# Fitting a nanobody to a helical face of an Aquimarina protein

The surface this nanobody covers is a mostly helical face of a DUF2383 domain-containing protein from Aquimarina, where exposed hydrophobic side chains lie among polar and charged ones. All structures and binding outcomes here are computer predictions, based on how a model rates the interface, and none is measured.

Target sequence: MKINYQEIQELLKMTFKSEKMYYEAAEILQIVELKRFLNHQSVERNKYANELTESLVFNNIEPDMLFVKKGIQKLNRLDLKIVLENSKYIHVVRKCMSYDEDIIDKCALIARDKVIPVDILEVTTRLMTFLIFQGIDGSQIIEELKEKDNQKKKTKVIQFKNNLL

Starting nanobody: QVQLVESGGGLVQAGGSLRLSCAASGSIFGINVAGWYRQAPGKERELVAAINSSGSAKYADSVKGRFTISRDNAKNTVYLQMNSLKPEDTAVYYCNFPGLLGYRLGEDLYRYWGKGTPVTVSS

In silico complex, binder last:
Amino acid sequence: MKINYQEIQELLKMTFKSEKMYYEAAEILQIVELKRFLNHQSVERNKYANELTESLVFNNIEPDMLFVKKGIQKLNRLDLKIVLENSKYIHVVRKCMSYDEDIIDKCALIARDKVIPVDILEVTTRLMTFLIFQGIDGSQIIEELKEKDNQKKKTKVIQFKNNLL
Amino acid sequence: QVQLVESGGGLVQAGGSLRLSCAASGSIFGINVAGWYRQAPGKERELVAAINSSGSAKYADSVKGRFTISRDNAKNTVYLQMNSLKPEDTAVYYCNFPGLLGYRLGEDLYRYWGKGTPVTVSS
């Protein structure tokens, strides 16, 4: 039976790309607790990407780092800058999380492959589980930020009324 | 900062044996896989043998049955026993830990290679 090397190389590229997306978001956003969350996401994705690299090397599969670099270079251009220029930090986080769902789908596709080496399957499964749980944490952070924005709007209304006479 | 030091190379007659050592200094977090690589003049660096943290090993077809990779986890040291050496085994040999200071943001800026240890196998 034949290993689907292209899907595994695609997963590797997507994981490094997600690392970069979270890294760039953390560099340009100013909210401390959000920056802390985003940096953590970037670091964990790097960890999983390098674990996947190790599992490929151990199975005598060469990681296609040119393919990875090409995918990441396209990201460097426009997507996160455009969203940030509109001052919508929630949309930056949502874009990162939306790409997480694409990675989860890729992990599931690879995990259905009955001939995948166990070392690669093990890393793929742990990455998928991590991303699912981080989607929950990311949603909670977005809700907390929305609640803080609502409290700021309430405070500004009260302050404005107090300043009229 | 991790430093990698390869040793044990030299000049040997065909059919002879050498044992290479690779010592890593500093912190090695979450290292699962260690490998020995070689680069002959004018050729790309190639994986020769890999070993994981459970002690399972894999080899390039060209060295199976002749080379043995082993690891001392307590000392963060990896060994390559090379038996029945052939002139085509002549290369500079490097150790590497693919997951330690590997790729960051898809770049190999943190991936370290030592100077290697040269092995020459004469006819």

Numbering runs sequentially along each chain, without an antibody scheme. At the start, the binder's Asn32 and Val33 in CDR1 meet target Glu54, while Ala50, Asn52 and Lys58 in CDR2 gather around target Phe58. In CDR3, Pro98 rests on target Val57, Tyr103 lies against target Phe16 and Met65, and Arg104 forms a salt bridge with target Glu19.

Every swap is in the binder. Each design is built from and compared with the baseline, the best design so far.

## The helix bearing target Glu54 and Phe58

What does A50W+G99K do, enlarging small residues in CDR2 and CDR3?

It comes out behind in the prediction, so the starting design remains the baseline. Binder Ala50 sits against target Phe58, and Gly99 grazes target Asn50 and Glu54. The variant cannot be placed reliably on the target. Crowding is a plausible cause, though either swap could be responsible.

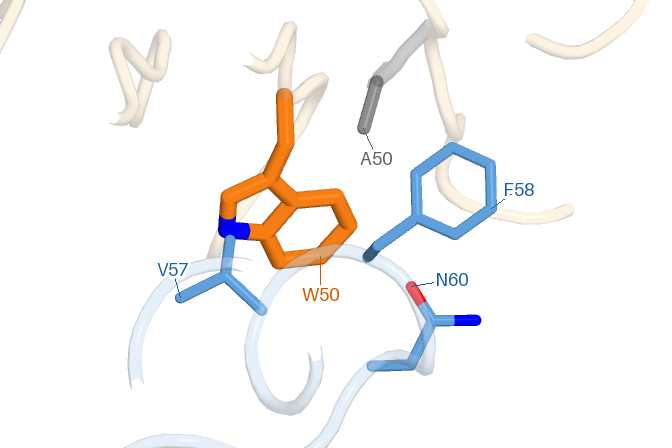
A50W near target Val57, Phe58 and Asn60, with the old side chain gray, the new one orange and target residues blue. Throughout, dashed lines are the polar contacts of just the one model drawn; the text follows the consensus of the predictions, so the two can differ.

How does V33L+N52R+P98L+L101I fare, with changes in all three loops?

This design comes out ahead in the prediction and becomes the baseline. Leu33 gives up a backbone hydrogen bond to target Glu54 but adds contact with Val57. Arg52 stays on target Phe58 and forms salt bridges with Glu54 and Asp119. Leu98 spreads over target Thr53, Glu54 and Val57, where proline meets only Val57.

Unlike the unengaged Leu101, Ile101 nestles against target Phe16, Thr53 and Met65, with backbone hydrogen bonds to Asn46 and Asn50. Fuller hydrophobic coverage and complementary charge probably contribute, but no single swap can take the credit.

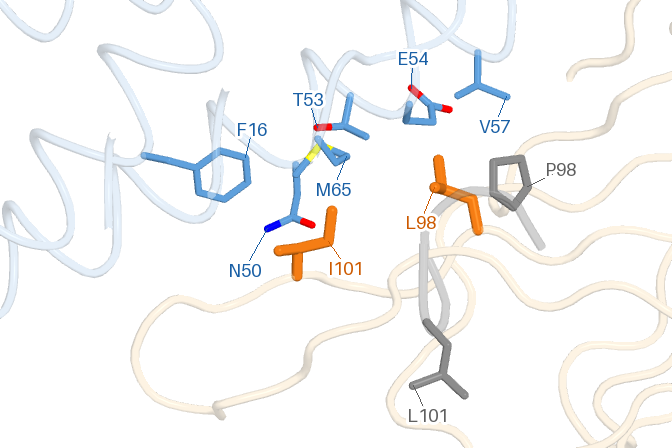
L101I and P98L, with the old binder overlaid on the new pose, among target Phe16, Thr53, Val57 and Met65.

What follows from N32R+G99A, in CDR1 and CDR3?

The pair is expected to help, and both swaps are carried forward. Asn32 hydrogen-bonds to the backbone of target Asn50; Arg32 instead lies along Asn50 and Glu54 and forms a salt bridge with the latter. Ala99 only brushes Asn50, as glycine does. The new charge pair is the visible gain, although alanine could also stiffen the loop.

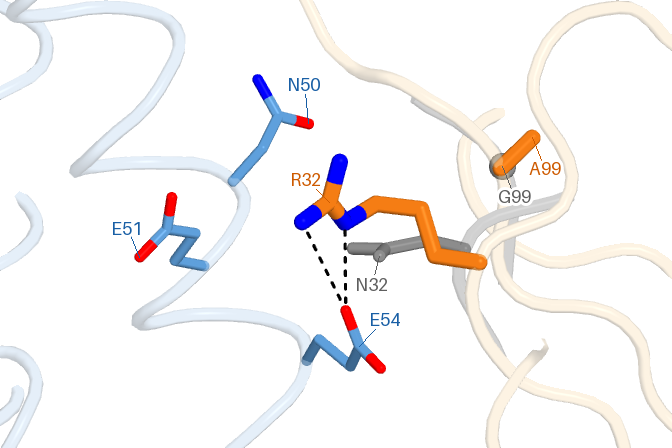
N32R and G99A beside target Asn50, Glu51 and Glu54.

What if R32N+L98P restores two starting residues?

The design falls far behind in the prediction and is dropped. It removes Arg32's salt bridge to target Glu54 and Leu98's contact with target Thr53, Glu54 and Val57, and no dependable pose emerges. This suggests that at least one of the longer side chains matters.

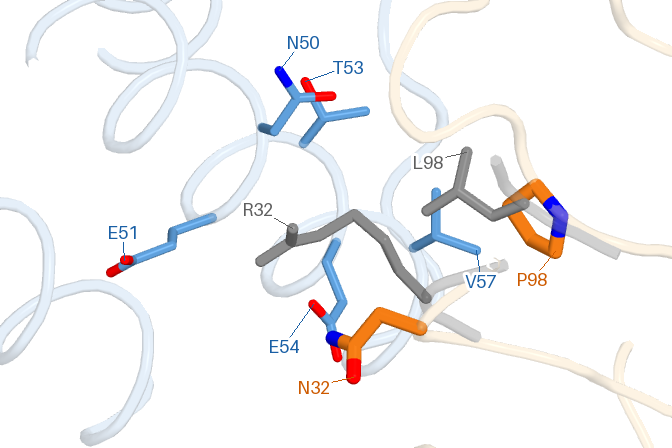
R32N and L98P, overlaid on the baseline pose, near target Asn50, Thr53, Glu54 and Val57.

Where does S56R+R111L land, adding an arginine to CDR2 and taking one from CDR3?

It is expected to hurt badly, and the baseline stands. Ser56 hardly reaches target Phe58, whereas Arg56 forms a salt bridge with target Asp119. Leu111, however, loses arginine's bridge to target Glu62 and most of its contact with Val57. The binder shifts, taking Leu98 off target Val57 and Leu100 off target Asn50. The new salt bridge apparently cannot make up for these losses.

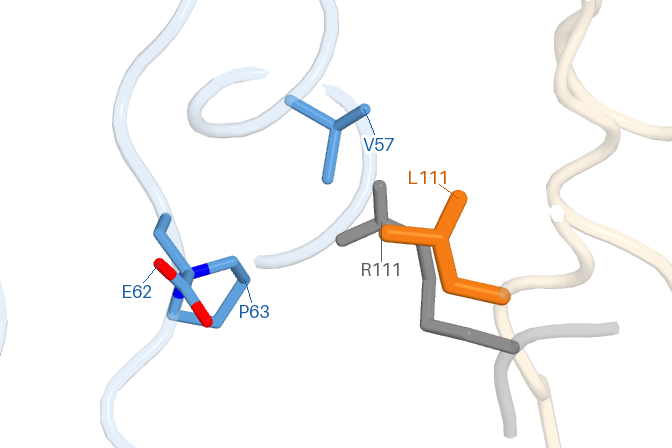
R111L beside target Val57, Glu62 and Pro63.

How does R52W+A57G+L100G+I101F compare, placing an aromatic residue and a glycine in both CDR2 and CDR3?

The prediction puts it far behind, with no trustworthy pose, and it is discarded. Tryptophan cannot reproduce Arg52's salt bridges to target Glu54 and Asp119, and phenylalanine may fit poorly where Ile101 meets target Phe16 and Thr53. The glycines replace Ala57, which skims target Phe58, and Leu100, which rests on target Asn50, and might loosen the loops. These effects cannot be separated.

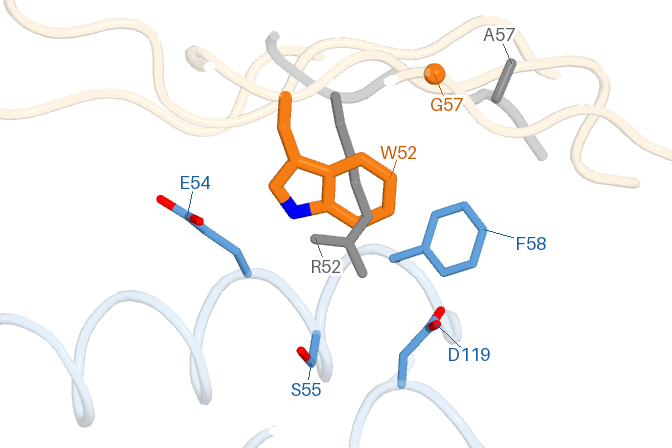
R52W and A57G near target Glu54, Ser55, Phe58 and Asp119.

## CDR3 and the surface around target Phe16 and Tyr23

What is the effect of L100A+Y103F, both in CDR3?

The prediction is about level, so neither swap is kept. Ala100 loses leucine's contact with target Asn50. Tyr103, which in this baseline lies on target Lys20 and Tyr23, gives way to a phenylalanine with no consistent partner. Those contacts therefore seem dispensable in this setting.

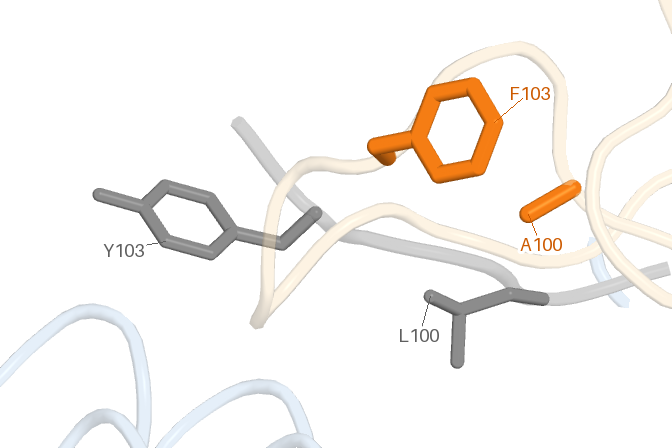
Y103F and L100A, with the old binder overlaid on the new pose and no target residue near enough to draw.

And L33H+Y103Q, which puts polar side chains in CDR1 and CDR3?

This pair is expected to hurt and is left aside. His33 keeps leucine's contacts with target Val57 and Phe58 and also meets Glu54, but Gln103 leaves target Lys20 and Tyr23. The pose moves, Arg32 loses its packing, and binder Asp108 approaches target Glu19. Repulsion between those acids may offset the hydrogen bonds CDR3 gains to target Asn46 and Asn50.

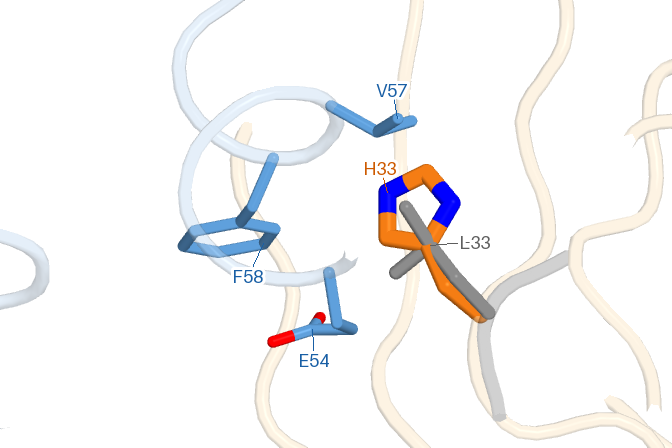
L33H against target Glu54, Val57 and Phe58.

What happens with Y103F+R104L, at adjacent CDR3 positions?

It comes out ahead in the prediction and is the new baseline. Phe103 moves from target Lys20 and Tyr23 to a patch formed by Phe16, Met65, Lys69 and Ile72. Leu104 covers target Glu19, Lys20 and Tyr23, where the outgoing baseline's Arg104 touches only Tyr23.

Glutamate and lysine have hydrocarbon stems, so leucine can pack against them despite their charged tips. Since Y103F brings no gain alongside L100A, Leu104 may be what lets the ring settle here, though R104L is not tested alone.

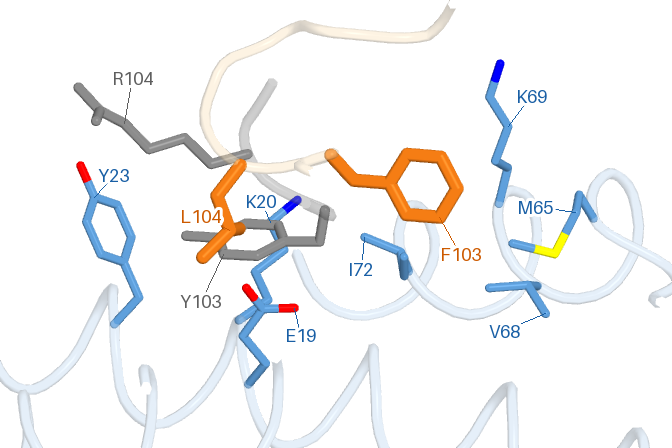
Y103F and R104L among target Glu19, Lys20, Tyr23, Met65, Lys69 and Ile72.

What comes of L33V+L98F+I101L+F103I, which exchanges hydrophobic residues for others?

A large predicted setback leaves the baseline in place. Val33 and Phe98 both lose contact with target Glu54. Leu101 disengages, and Ile103 makes only a backbone hydrogen bond to target Asn46. The binder shifts, bringing its Leu105 and Leu109 onto target Ile72 and Met65, respectively. Shape appears to matter as well as hydrophobicity: even leucine and isoleucine branch at different carbons and fill space differently.

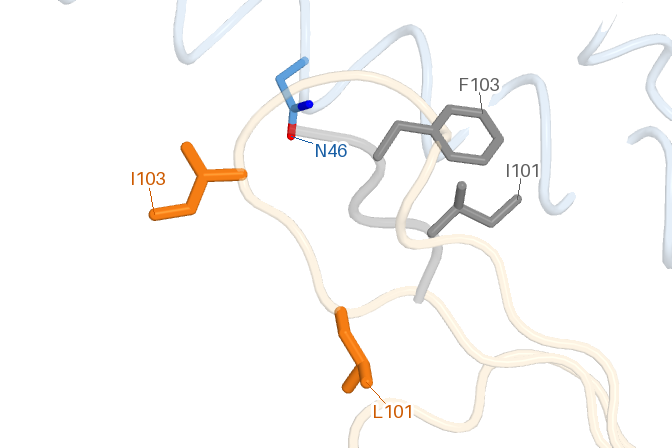
F103I and I101L near target Asn46, with the old binder overlaid on the new pose.

How does L33V+L100N+I101H+L104H do, with its more polar CDR3?

It comes out behind in the prediction and is not adopted. Val33 retains leucine's partners, but Asn100, His101 and His104 make no lasting contact. The unchanged Phe103 also loses target Met65, Lys69 and Ile72, which suggests that the loop's hydrophobic residues hold one another in position.

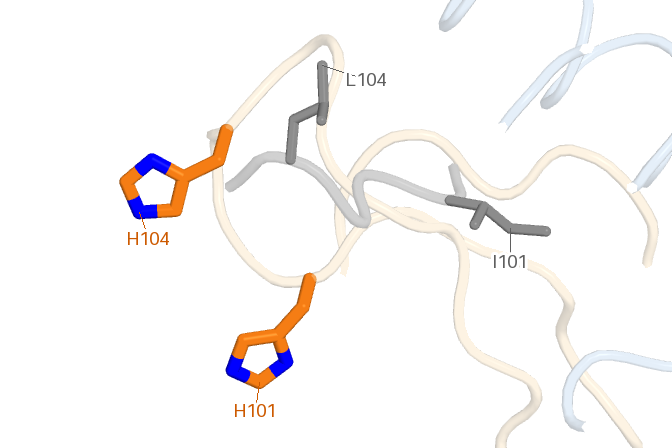
I101H and L104H, with the old binder superimposed on the new pose and no target residue within drawing range.

## Along CDR3, from Gly102 to Tyr110

What does G102S+Y110F do, adding a hydroxyl at one position and removing one at another?

Predicted binding hardly moves, and the baseline stays. Ser102, like glycine, only grazes target Asn46. Phe110 lacks tyrosine's steady contact with target Met65, apparently at little cost.

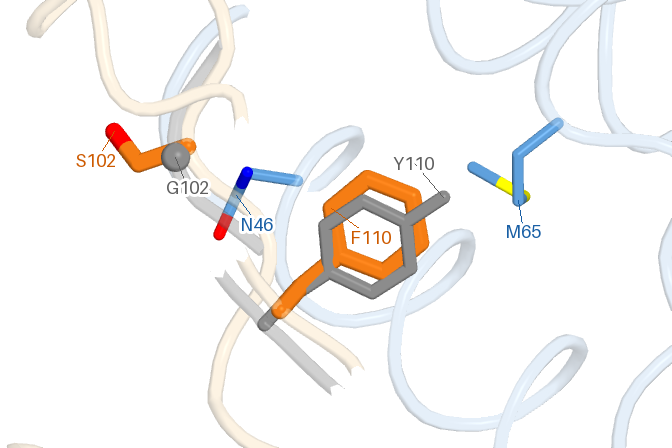
Y110F and G102S near target Asn46 and Met65.

What about L105R+Y110F?

This design roughly ties in the prediction and is not kept. Neither Leu105 nor Arg105 engages the target steadily, which may explain why the charge is tolerated. Here Phe110 does keep the contact with target Met65. With similar outcomes either way, that contact and the tyrosine hydroxyl both look minor.

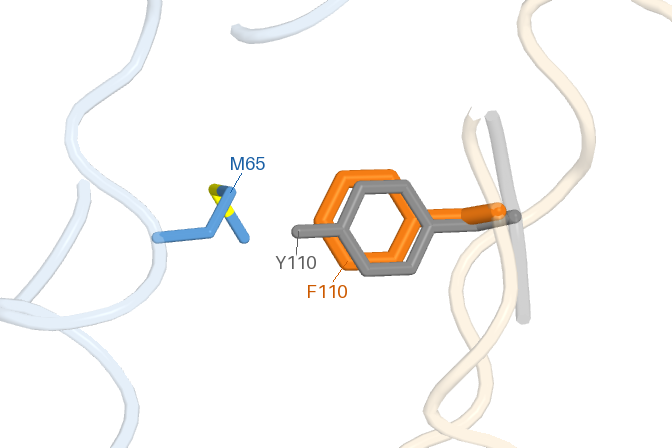
Y110F beside target Met65.

## Across the three binding loops

Where does L33R+L100F+L104I+R111K stand, with changes in CDR1 and CDR3?

It trails far behind in the prediction, has no reliable pose, and is dropped. Arg33 brings charge to where leucine meets target Glu54, Val57 and Phe58, and Phe100 adds bulk near target Asn50. Ile104 alters the branching that faces target Glu19, Lys20 and Tyr23, while Lys111 shortens the partner of target Glu62. Any of these could contribute.

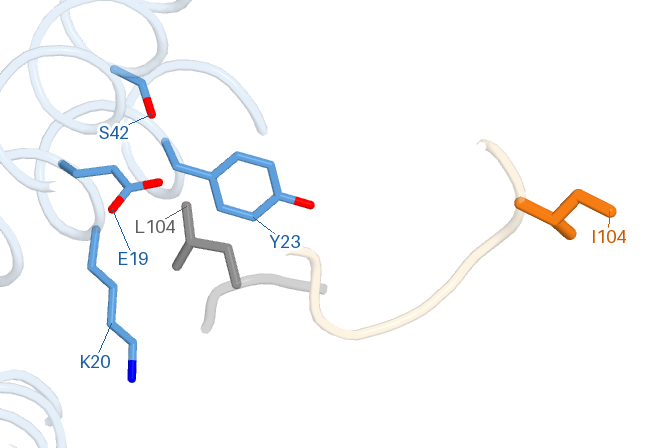
L104I, overlaid on the baseline pose, near target Glu19, Lys20, Tyr23 and Ser42.

What results from G102S+E107S, placing two serines in CDR3?

The pair is expected to make little difference, so the baseline is retained. Position 102 still just brushes target Asn46, and position 107 has no stable partner before or after. Neither seems to carry much of the interface.

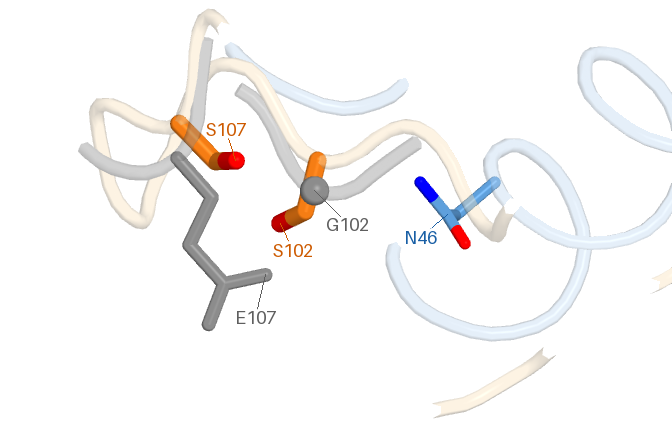
G102S and E107S with target Asn46.

How does L33K+R52Y fare, moving a positive charge from CDR2 to CDR1?

It is expected to hurt greatly and is discarded, with no convincing pose to inspect. Tyrosine cannot replace Arg52's salt bridges to target Glu54 and Asp119. Lysine may also pay a price for shedding water where Leu33 lies against target Val57 and Phe58.

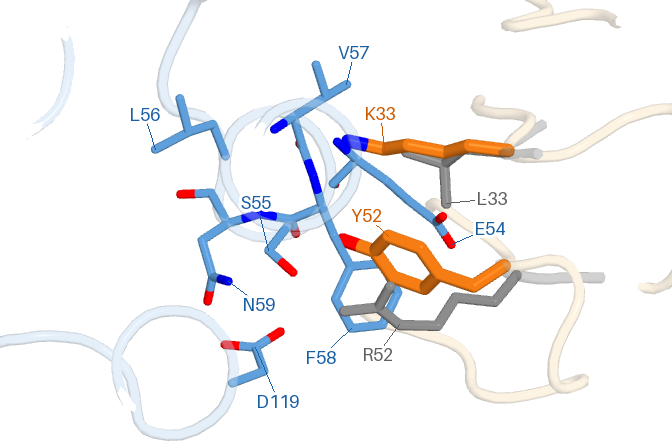
R52Y and L33K, overlaid on the baseline pose, near target Glu54, Val57, Phe58 and Asp119.

What does L98T+L104K do, replacing two CDR3 leucines?

The design comes out far behind in the prediction, so both leucines stay. Thr98 keeps only a glancing contact with target Val57, and Lys104 with target Tyr23. Ile101 loses target Thr53, while Phe103 slides from target Met65 and Lys69 toward Glu19 and Lys20. The leucines plausibly both cover the target and position their neighbours.

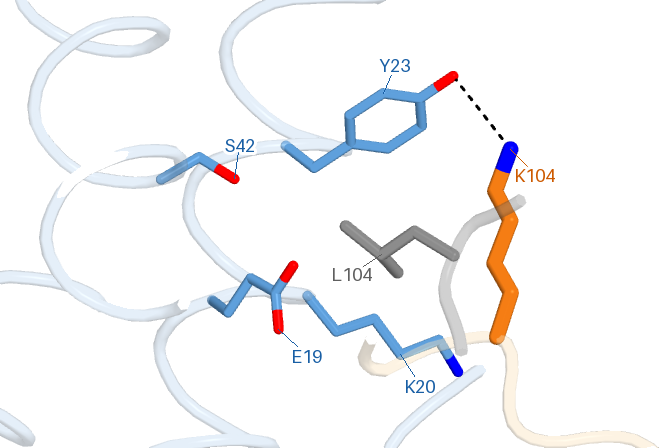
L104K near target Glu19, Lys20, Tyr23 and Ser42.

## The whole interface

The best design overall carries N32R+V33L+N52R+P98L+G99A+L101I+Y103F+R104L. It comes out far ahead of the start in the prediction, with a confidently modelled interface.

Final sequence: QVQLVESGGGLVQAGGSLRLSCAASGSIFGIRLAGWYRQAPGKERELVAAIRSSGSAKYADSVKGRFTISRDNAKNTVYLQMNSLKPEDTAVYYCNFLALIGFLLGEDLYRYWGKGTPVTVSS

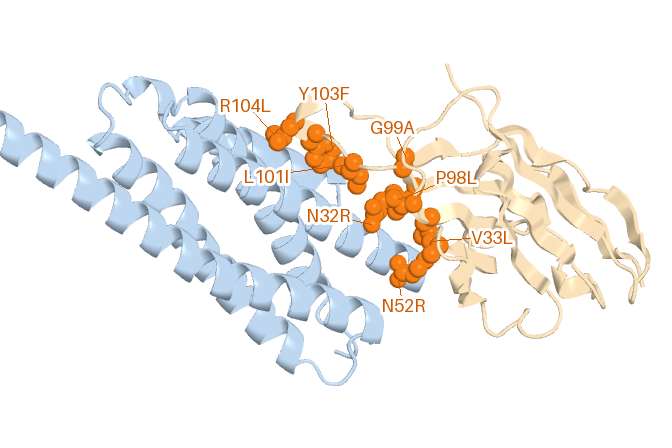
The final complex, with the target pale blue, the binder pale orange and side chains that differ from the start as orange spheres.

The predictions favor closely fitted hydrophobic side chains bordered by complementary charges. Binder Leu33 and Leu98 cover the target helix around Glu54 and Val57, with a small Ala50 beside target Phe58. Ile101 and Phe103 share target Phe16 and Met65, with backbone hydrogen bonds linking Ile101 to target Asn46 and Asn50. Leu104 covers target Glu19, Lys20 and Tyr23.

Around these, the favored design pairs Arg32 and Arg52 with target Glu54, Arg52 also with target Asp119, Arg111 with target Glu62, and Asp108 with target Lys69. Binder positions 102, 105, 107 and 110 appear tolerant of the swaps tried.

Because the swaps come in groups, individual roles remain inferences. On that footing, the predictions favor keeping the three arginines, avoiding polar or charged residues at binder positions 33, 98, 101 and 104, and preserving the shapes of the central hydrophobic side chains.